# Mutating a Minibinder Against a SnoaL-like Protein

The target is a SnoaL-like domain-containing protein from Burkholderiales.

Target sequence: MTKLSSNAQLVSTIFDEVAKGNGVPFWEACHEDLVWRTIGDSSWSGEFVGKRVIIDEIFRPLGRVLIERATIPSQLIDGGDIIVLQAKGKNLTTDGQRYDNDYVFVIHFRDGKIARYEEYCDTELITRILPDRIAAKVMLKSRPT

Starting minibinder: MATITELLEGDGDVDGEIDEDQAFIIMFFFDPPLAAKIDDFPDEEDAREFVKEYLRRRREARQ

The structures and binding changes described here are computed by a model that evaluates predicted interfaces, and none is measured.

## The central helix and its neighbors

The first mutant combines E20I and F28V in the binder's helix 2. Glu20 forms a salt bridge with target Arg60, while Phe28 rests against target Phe59, Leu62, Gly63 and Arg69 and shares a backbone hydrogen bond with that arginine. The mutant is predicted to bind more weakly. Its placement on the target is uncertain, but isoleucine cannot form a salt bridge, and valine is probably too short to replace the ring. The starting sequence remains the best design so far, and each mutant is built on whichever design holds that place.

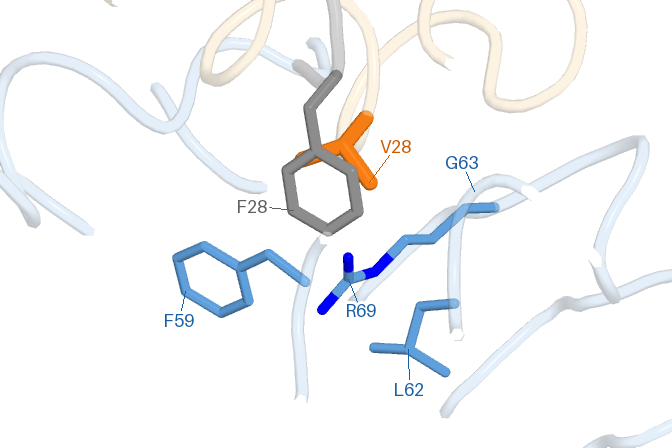
Binder mutation F28V, with the old side chain in gray, the new one in orange, and target Phe59, Leu62, Gly63 and Arg69 in blue. These views use one predicted model apiece and draw its polar contacts as dashes; the description keeps to bonds found in a majority of the models.

Next, F28W enlarges the same ring, and I4A shortens a helix 1 residue that touches target Val24 and makes a backbone hydrogen bond to target Glu28. Together they are predicted to diminish binding, and both are dropped. No reliable complex emerges. Position 28 may need a side chain of about phenylalanine's size, although neither of its replacements is tested alone.

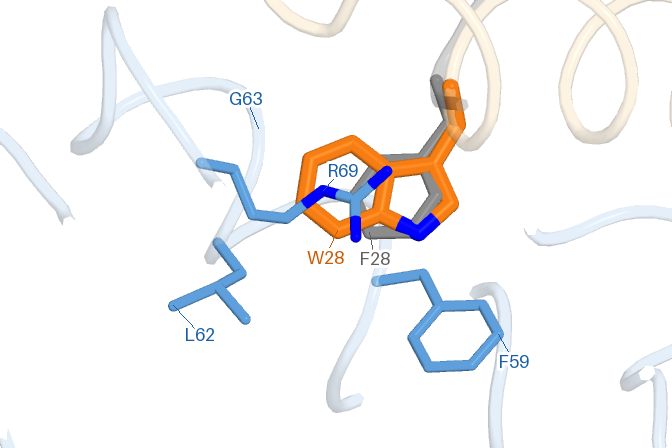
Binder mutation F28W beside target Phe59, Leu62, Gly63 and Arg69.

## Helix 3 and the target's arginines

A36D and D39W both lie in helix 3. Binder Ala36 only grazes target Gly63, whereas Asp39 forms salt bridges with target Arg60 and Arg64. The pair is predicted to be harmless, leaving binding about the same, and is not kept.

The new Asp36 pairs with target Arg64, and Trp39 lies against target Arg60 and Arg143. Binder Glu20 and Asp21 lose their salt bridges to Arg60, but Glu20 and the Ile38 backbone engage target Arg143, and Asp40 pairs with target Lys141. These gains and losses seem to cancel.

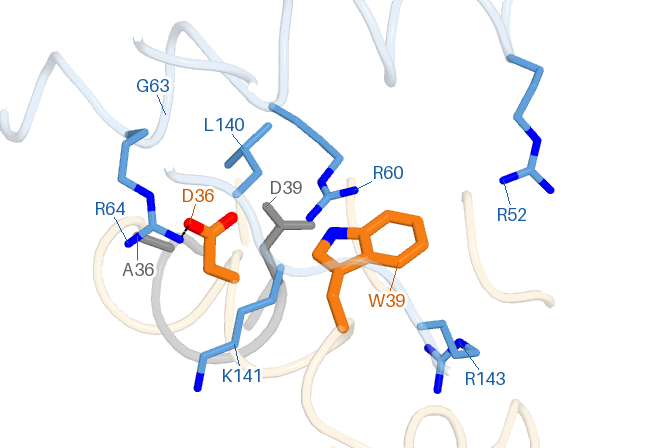
Binder mutations D39W and A36D among target residues including Arg60, Arg64, Lys141 and Arg143.

F28V now returns with K37F, removing the ring that meets target Phe59 and Leu62 and replacing a lysine that has no lasting target contact. This mutant is predicted to bind much more weakly and is discarded. The model cannot place it reliably. Lost packing at position 28 is again plausible, and trading a charge for an aromatic ring at position 37 may add to the cost.

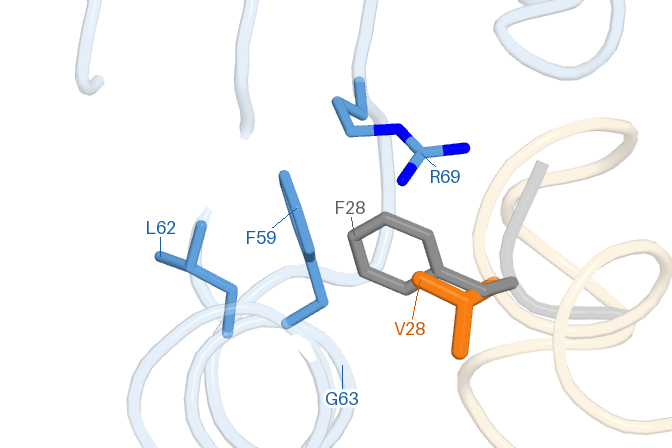
Binder mutation F28V with target Phe59, Leu62, Gly63 and Arg69.

On its own, D39Y replaces the aspartate that pairs with target Arg60 and Arg64. The mutation is predicted to be harmful, so Asp39 stays. There is no dependable structure to inspect, but the earlier Trp39 mutant offers a clue. There, Asp36 supplies another carboxylate for target Arg64, whereas here nothing replaces the lost charge. This basic patch probably favors an acidic partner, although tyrosine and tryptophan may also fit differently.

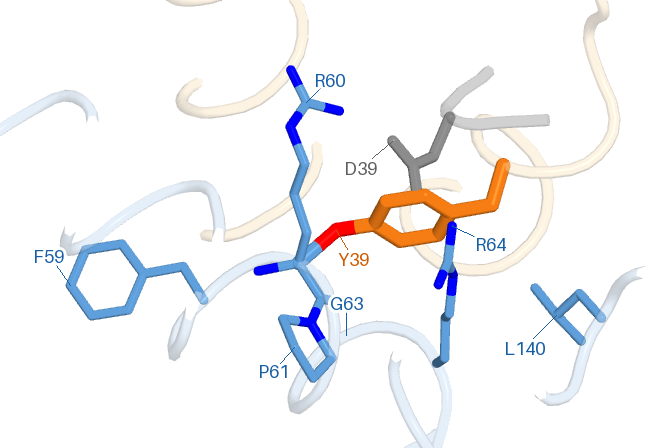
Binder mutation D39Y near target residues including Arg60, Arg64 and Leu140.

## The end of helix 2 and the loop after helix 3

F30L changes a binder residue that leans on target Asn22 and Val24. It is predicted to boost binding, and this mutant becomes the best design so far. Leu30 keeps only the Asn22 contact, but its neighbor Phe29 now reaches target Trp27 and Phe59. The smaller side chain may let that ring settle onto the target's aromatic surface, so that the benefit arises next door to the mutation.

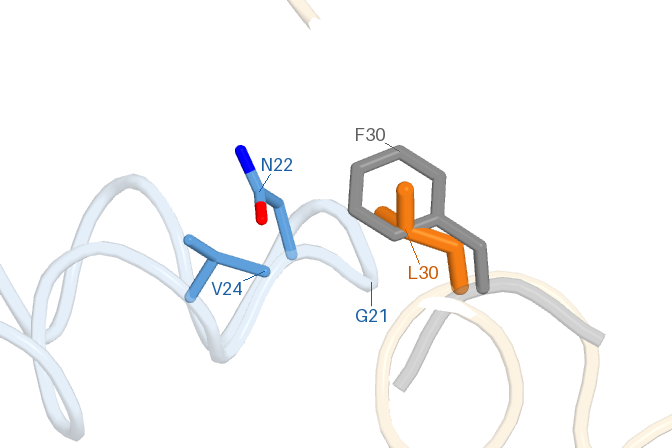
Binder mutation F30L beside target Gly21, Asn22 and Val24.

With Leu30 in place, F41A removes the ring from a binder loop residue that has no persistent contact with the target. The resulting mutant is predicted to bind more weakly and is set aside. Its docking is uncertain, and interface contacts do not explain the loss. Phe41 may help hold the binder's own fold together.

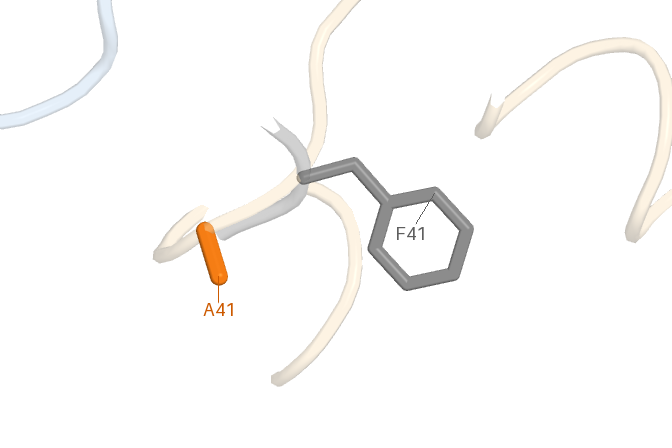
The F41A mutant laid onto the earlier design's pose, with no target residue close enough to draw.

## The hydrophobic face of helices 1 and 2

L8F enlarges a binder side chain that touches target Val24, while I38V trims one with no stable target contact. The combination is predicted to diminish binding sharply, and neither mutation is retained. The model finds no convincing arrangement for the complex. Phenylalanine might crowd target Val24, or valine might loosen the binder's interior, but the two effects cannot be separated.

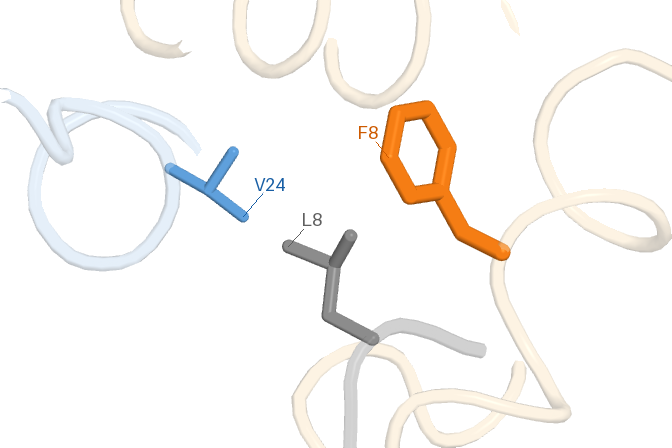
Binder mutation L8F near target Val24, with the mutant laid onto the earlier design's pose.

Binder Phe24 lies across target Ile55, Phe59 and Arg60, and F24K exchanges it for lysine. This single mutation is predicted to be very harmful and is rejected. Although the new contacts cannot be assigned, the chemistry suggests a reason. Lysine gives up a broad nonpolar surface and would bring a positive charge close to target Arg60.

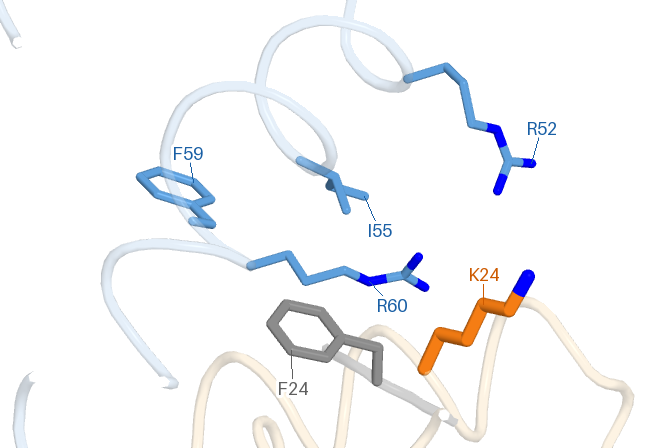
Binder mutation F24K with target Arg52, Ile55, Phe59 and Arg60.

The next mutant carries I4S and F29V. Binder Ile4 contacts target Val24 and Glu28, and Phe29 sits against target Gly23, Trp27 and Phe59. It is predicted to bind far more weakly than the best design so far, so both original residues stay. No trustworthy binding geometry is found. Both mutations remove nonpolar bulk, probably leaving the target's hydrophobic patch poorly covered.

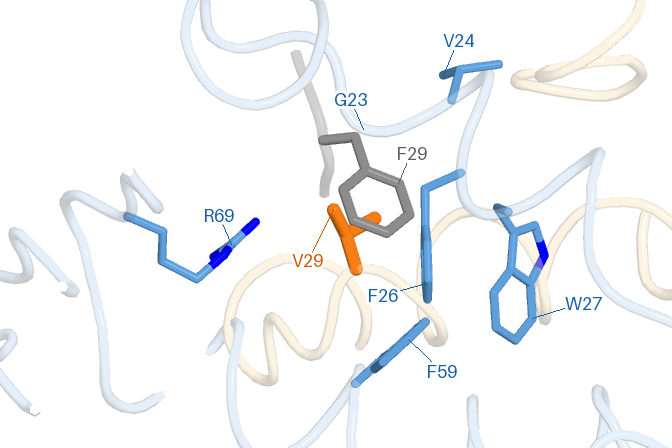
Binder mutation F29V, laid onto the earlier design's pose, among target residues including Gly23, Val24, Trp27 and Phe59.

T5S and I25L come next. Binder Thr5 hydrogen-bonds to target Glu28 through both backbone and side chain, and Ile25 nestles against target Trp27, Ile55 and Phe59. This pair is predicted to be helpful and joins F30L in the best design so far.

Ser5 retains the hydroxyl and the hydrogen bonds, and Leu25 touches the same target residues as before. Elsewhere, binder Glu20 gains a backbone hydrogen bond to target Arg60 and Pro32 reaches target Ile67, while Asp21 loses its salt bridge to target Arg52. Keeping the chemistry while altering the shape may seat the helices better, though neither mutation can be credited alone.

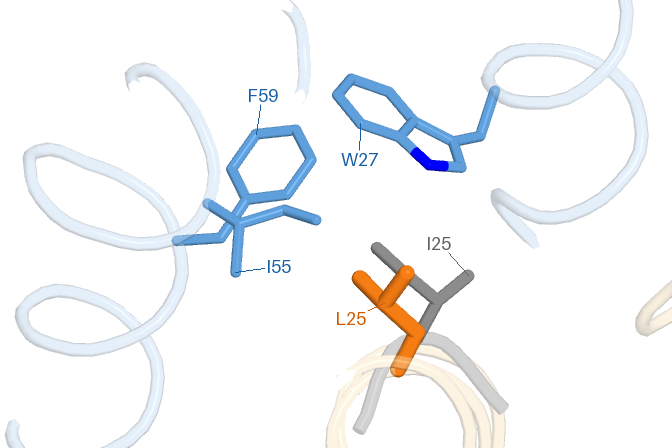
Binder mutation I25L beside target Trp27, Ile55 and Phe59.

L8K and F24A alter the leucine next to target Val24 and the phenylalanine that now contacts target Phe59 and Arg60. They are predicted to diminish binding greatly and are not carried forward. The modelled complex is too uncertain to read. Both lysine and alanine at position 24 accompany large predicted losses, which suggests that the ring itself matters. A charge beside target Val24 may contribute as well.

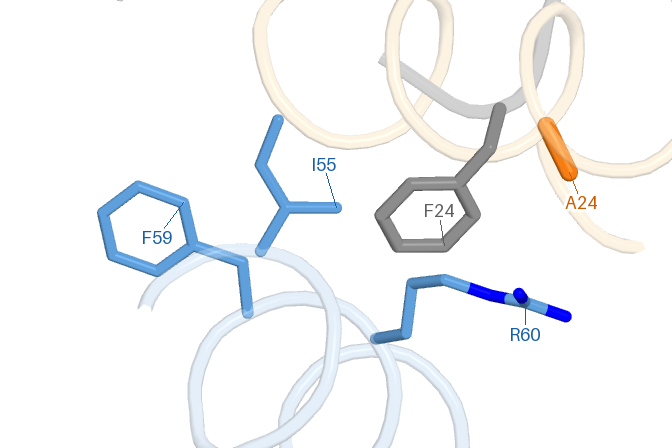
Binder mutation F24A with target Ile55, Phe59 and Arg60.

## The start of helix 3 and positions outside the interface

P33Y replaces a binder proline that touches target Ile67, and D43W changes a loop residue with no regular target partner. The mutant is predicted to bind much more weakly and is dropped. Tyr33 still touches Ile67 and adds a hydrogen bond between the backbones, while Trp43 finds no steady contact. Binder Pro32 trades target Ile67 for Glu68, and Glu20 loses its backbone hydrogen bond to target Arg60. Proline's rigidity may be needed to shape the start of helix 3, although the tryptophan could also be responsible.

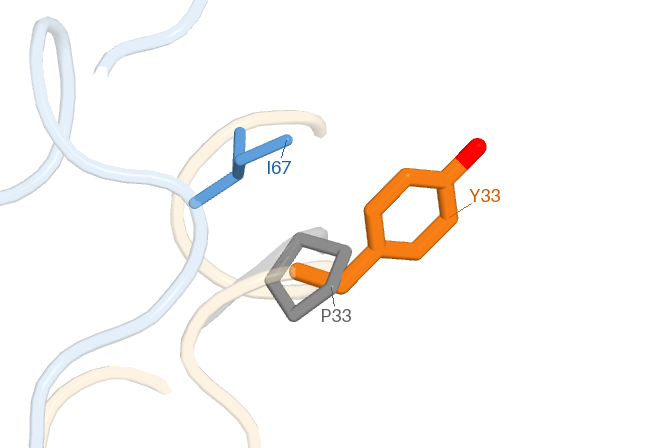
Binder mutation P33Y beside target Ile67.

A35E places glutamate where binder Ala35 just brushes target Gly63. The change is predicted to be strongly harmful, and alanine is kept. Glu35 makes no lasting target contact, yet the interface shifts. Binder Glu20 and Asp21 regain salt bridges to target Arg60 and Arg52, respectively, and Phe29 gains a backbone hydrogen bond with target Gly23. Meanwhile, binder Asp21, Leu25 and Pro32 lose their packing against target Ile55, Phe59 and Ile67, respectively. The larger, charged side chain may disturb how the helices sit, costing close packing that the polar contacts cannot replace.

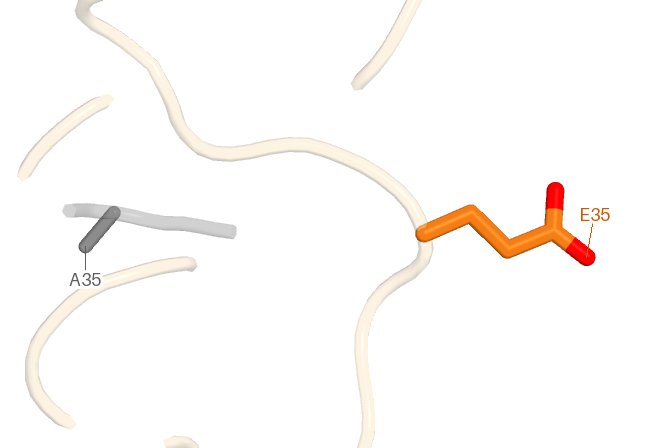
Binder mutation A35E, with the old binder laid onto the new pose and no target residue close enough to draw.

D43T in the loop and R48K in helix 4 change binder residues that make no sustained contact with the target. This mutant is predicted to bind more tightly and becomes the best design so far. Neither Thr43 nor Lys48 engages the target, and contacts elsewhere are unchanged, so they do not explain the gain. An effect on the binder's own conformation is possible.

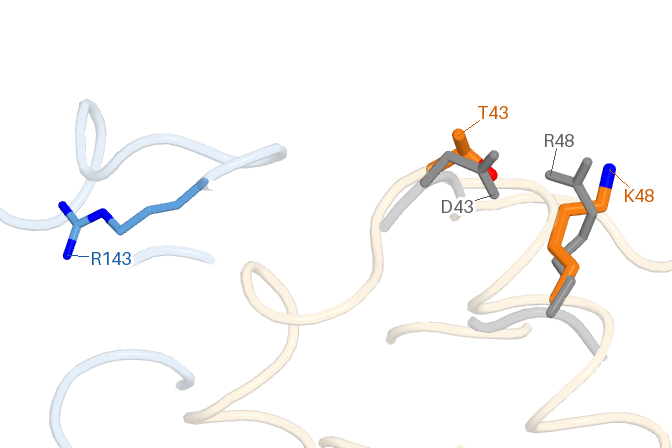
Binder mutations D43T and R48K, shown with target Arg143.

P33G removes the proline ring beside target Ile67, and I38V shortens a binder residue that now lightly touches target Arg60. The pair is predicted to diminish binding and is not adopted. Gly33 and Val38 form backbone hydrogen bonds with target Ile67 and Arg143, respectively, as does binder Phe29 with target Gly23. Binder Glu20 swaps its backbone hydrogen bond for salt bridges with target Arg60 and Arg143, but Asp21 and Phe24 both lose contact with target Ile55. As with Tyr33, losing proline's rigidity may outweigh a new hydrogen bond, though I38V may share the blame.

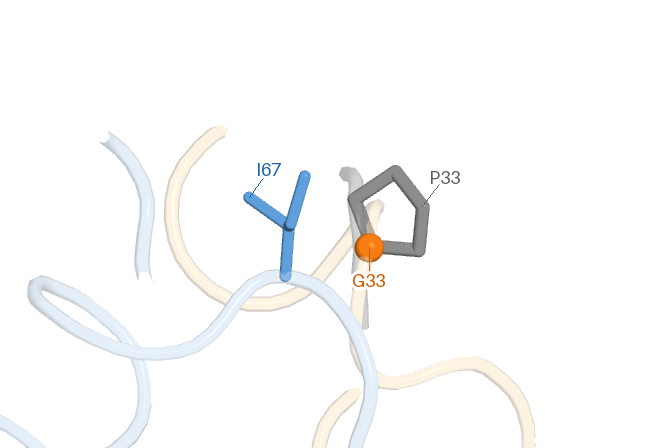
Binder mutation P33G beside target Ile67.

## The whole interface

The best design overall carries T5S, I25L, F30L, D43T and R48K. It is predicted to bind much more tightly than the starting design, and its interface is modelled with confidence.

Final minibinder: MATISELLEGDGDVDGEIDEDQAFLIMFFLDPPLAAKIDDFPTEEDAKEFVKEYLRRRREARQ

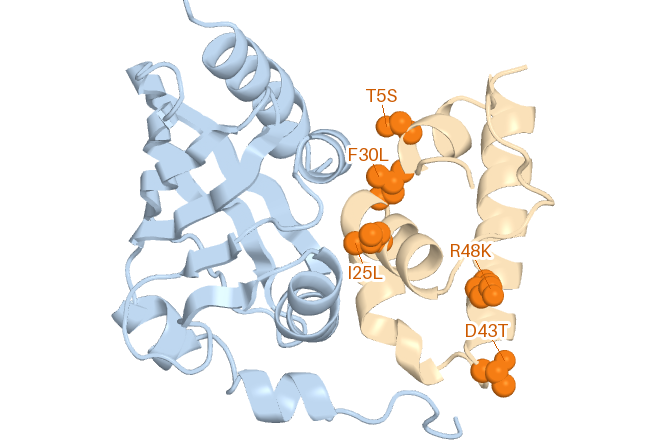
The final complex, with the target in pale blue, the binder in pale orange, and side chains that differ from the start as orange spheres.

The predictions favor a binder that covers the target's Trp27, Ile55, Phe59 and Leu62 with a closely fitted hydrophobic helix. Binder Phe24, Leu25, Phe28 and Phe29 carry this surface, with leucine preferred to phenylalanine at position 30. On helix 1, aliphatic Ile4 and Leu8 cover target Val24, and a small hydroxyl side chain at position 5 meets target Glu28.

Around this core, the predictions favor acidic residues facing the target's arginines. In the final model, binder Asp21 pairs with target Arg52 and Arg60, and Asp39 with target Arg64. They also favor keeping the binder's prolines beside target Ile67, a small Ala35, and Phe41 despite its lack of steady target contact. Thr43 and Lys48 are favored as a pair, for reasons that remain unclear.

The changes to avoid, according to the model, are shrinking the core aromatic residues, enlarging position 28, putting lysine on the hydrophobic face, and removing the charge at position 39 without a replacement, although several of these lessons rest on double mutants. Extra salt bridges and hydrogen bonds are not expected to help when they come at the expense of close packing.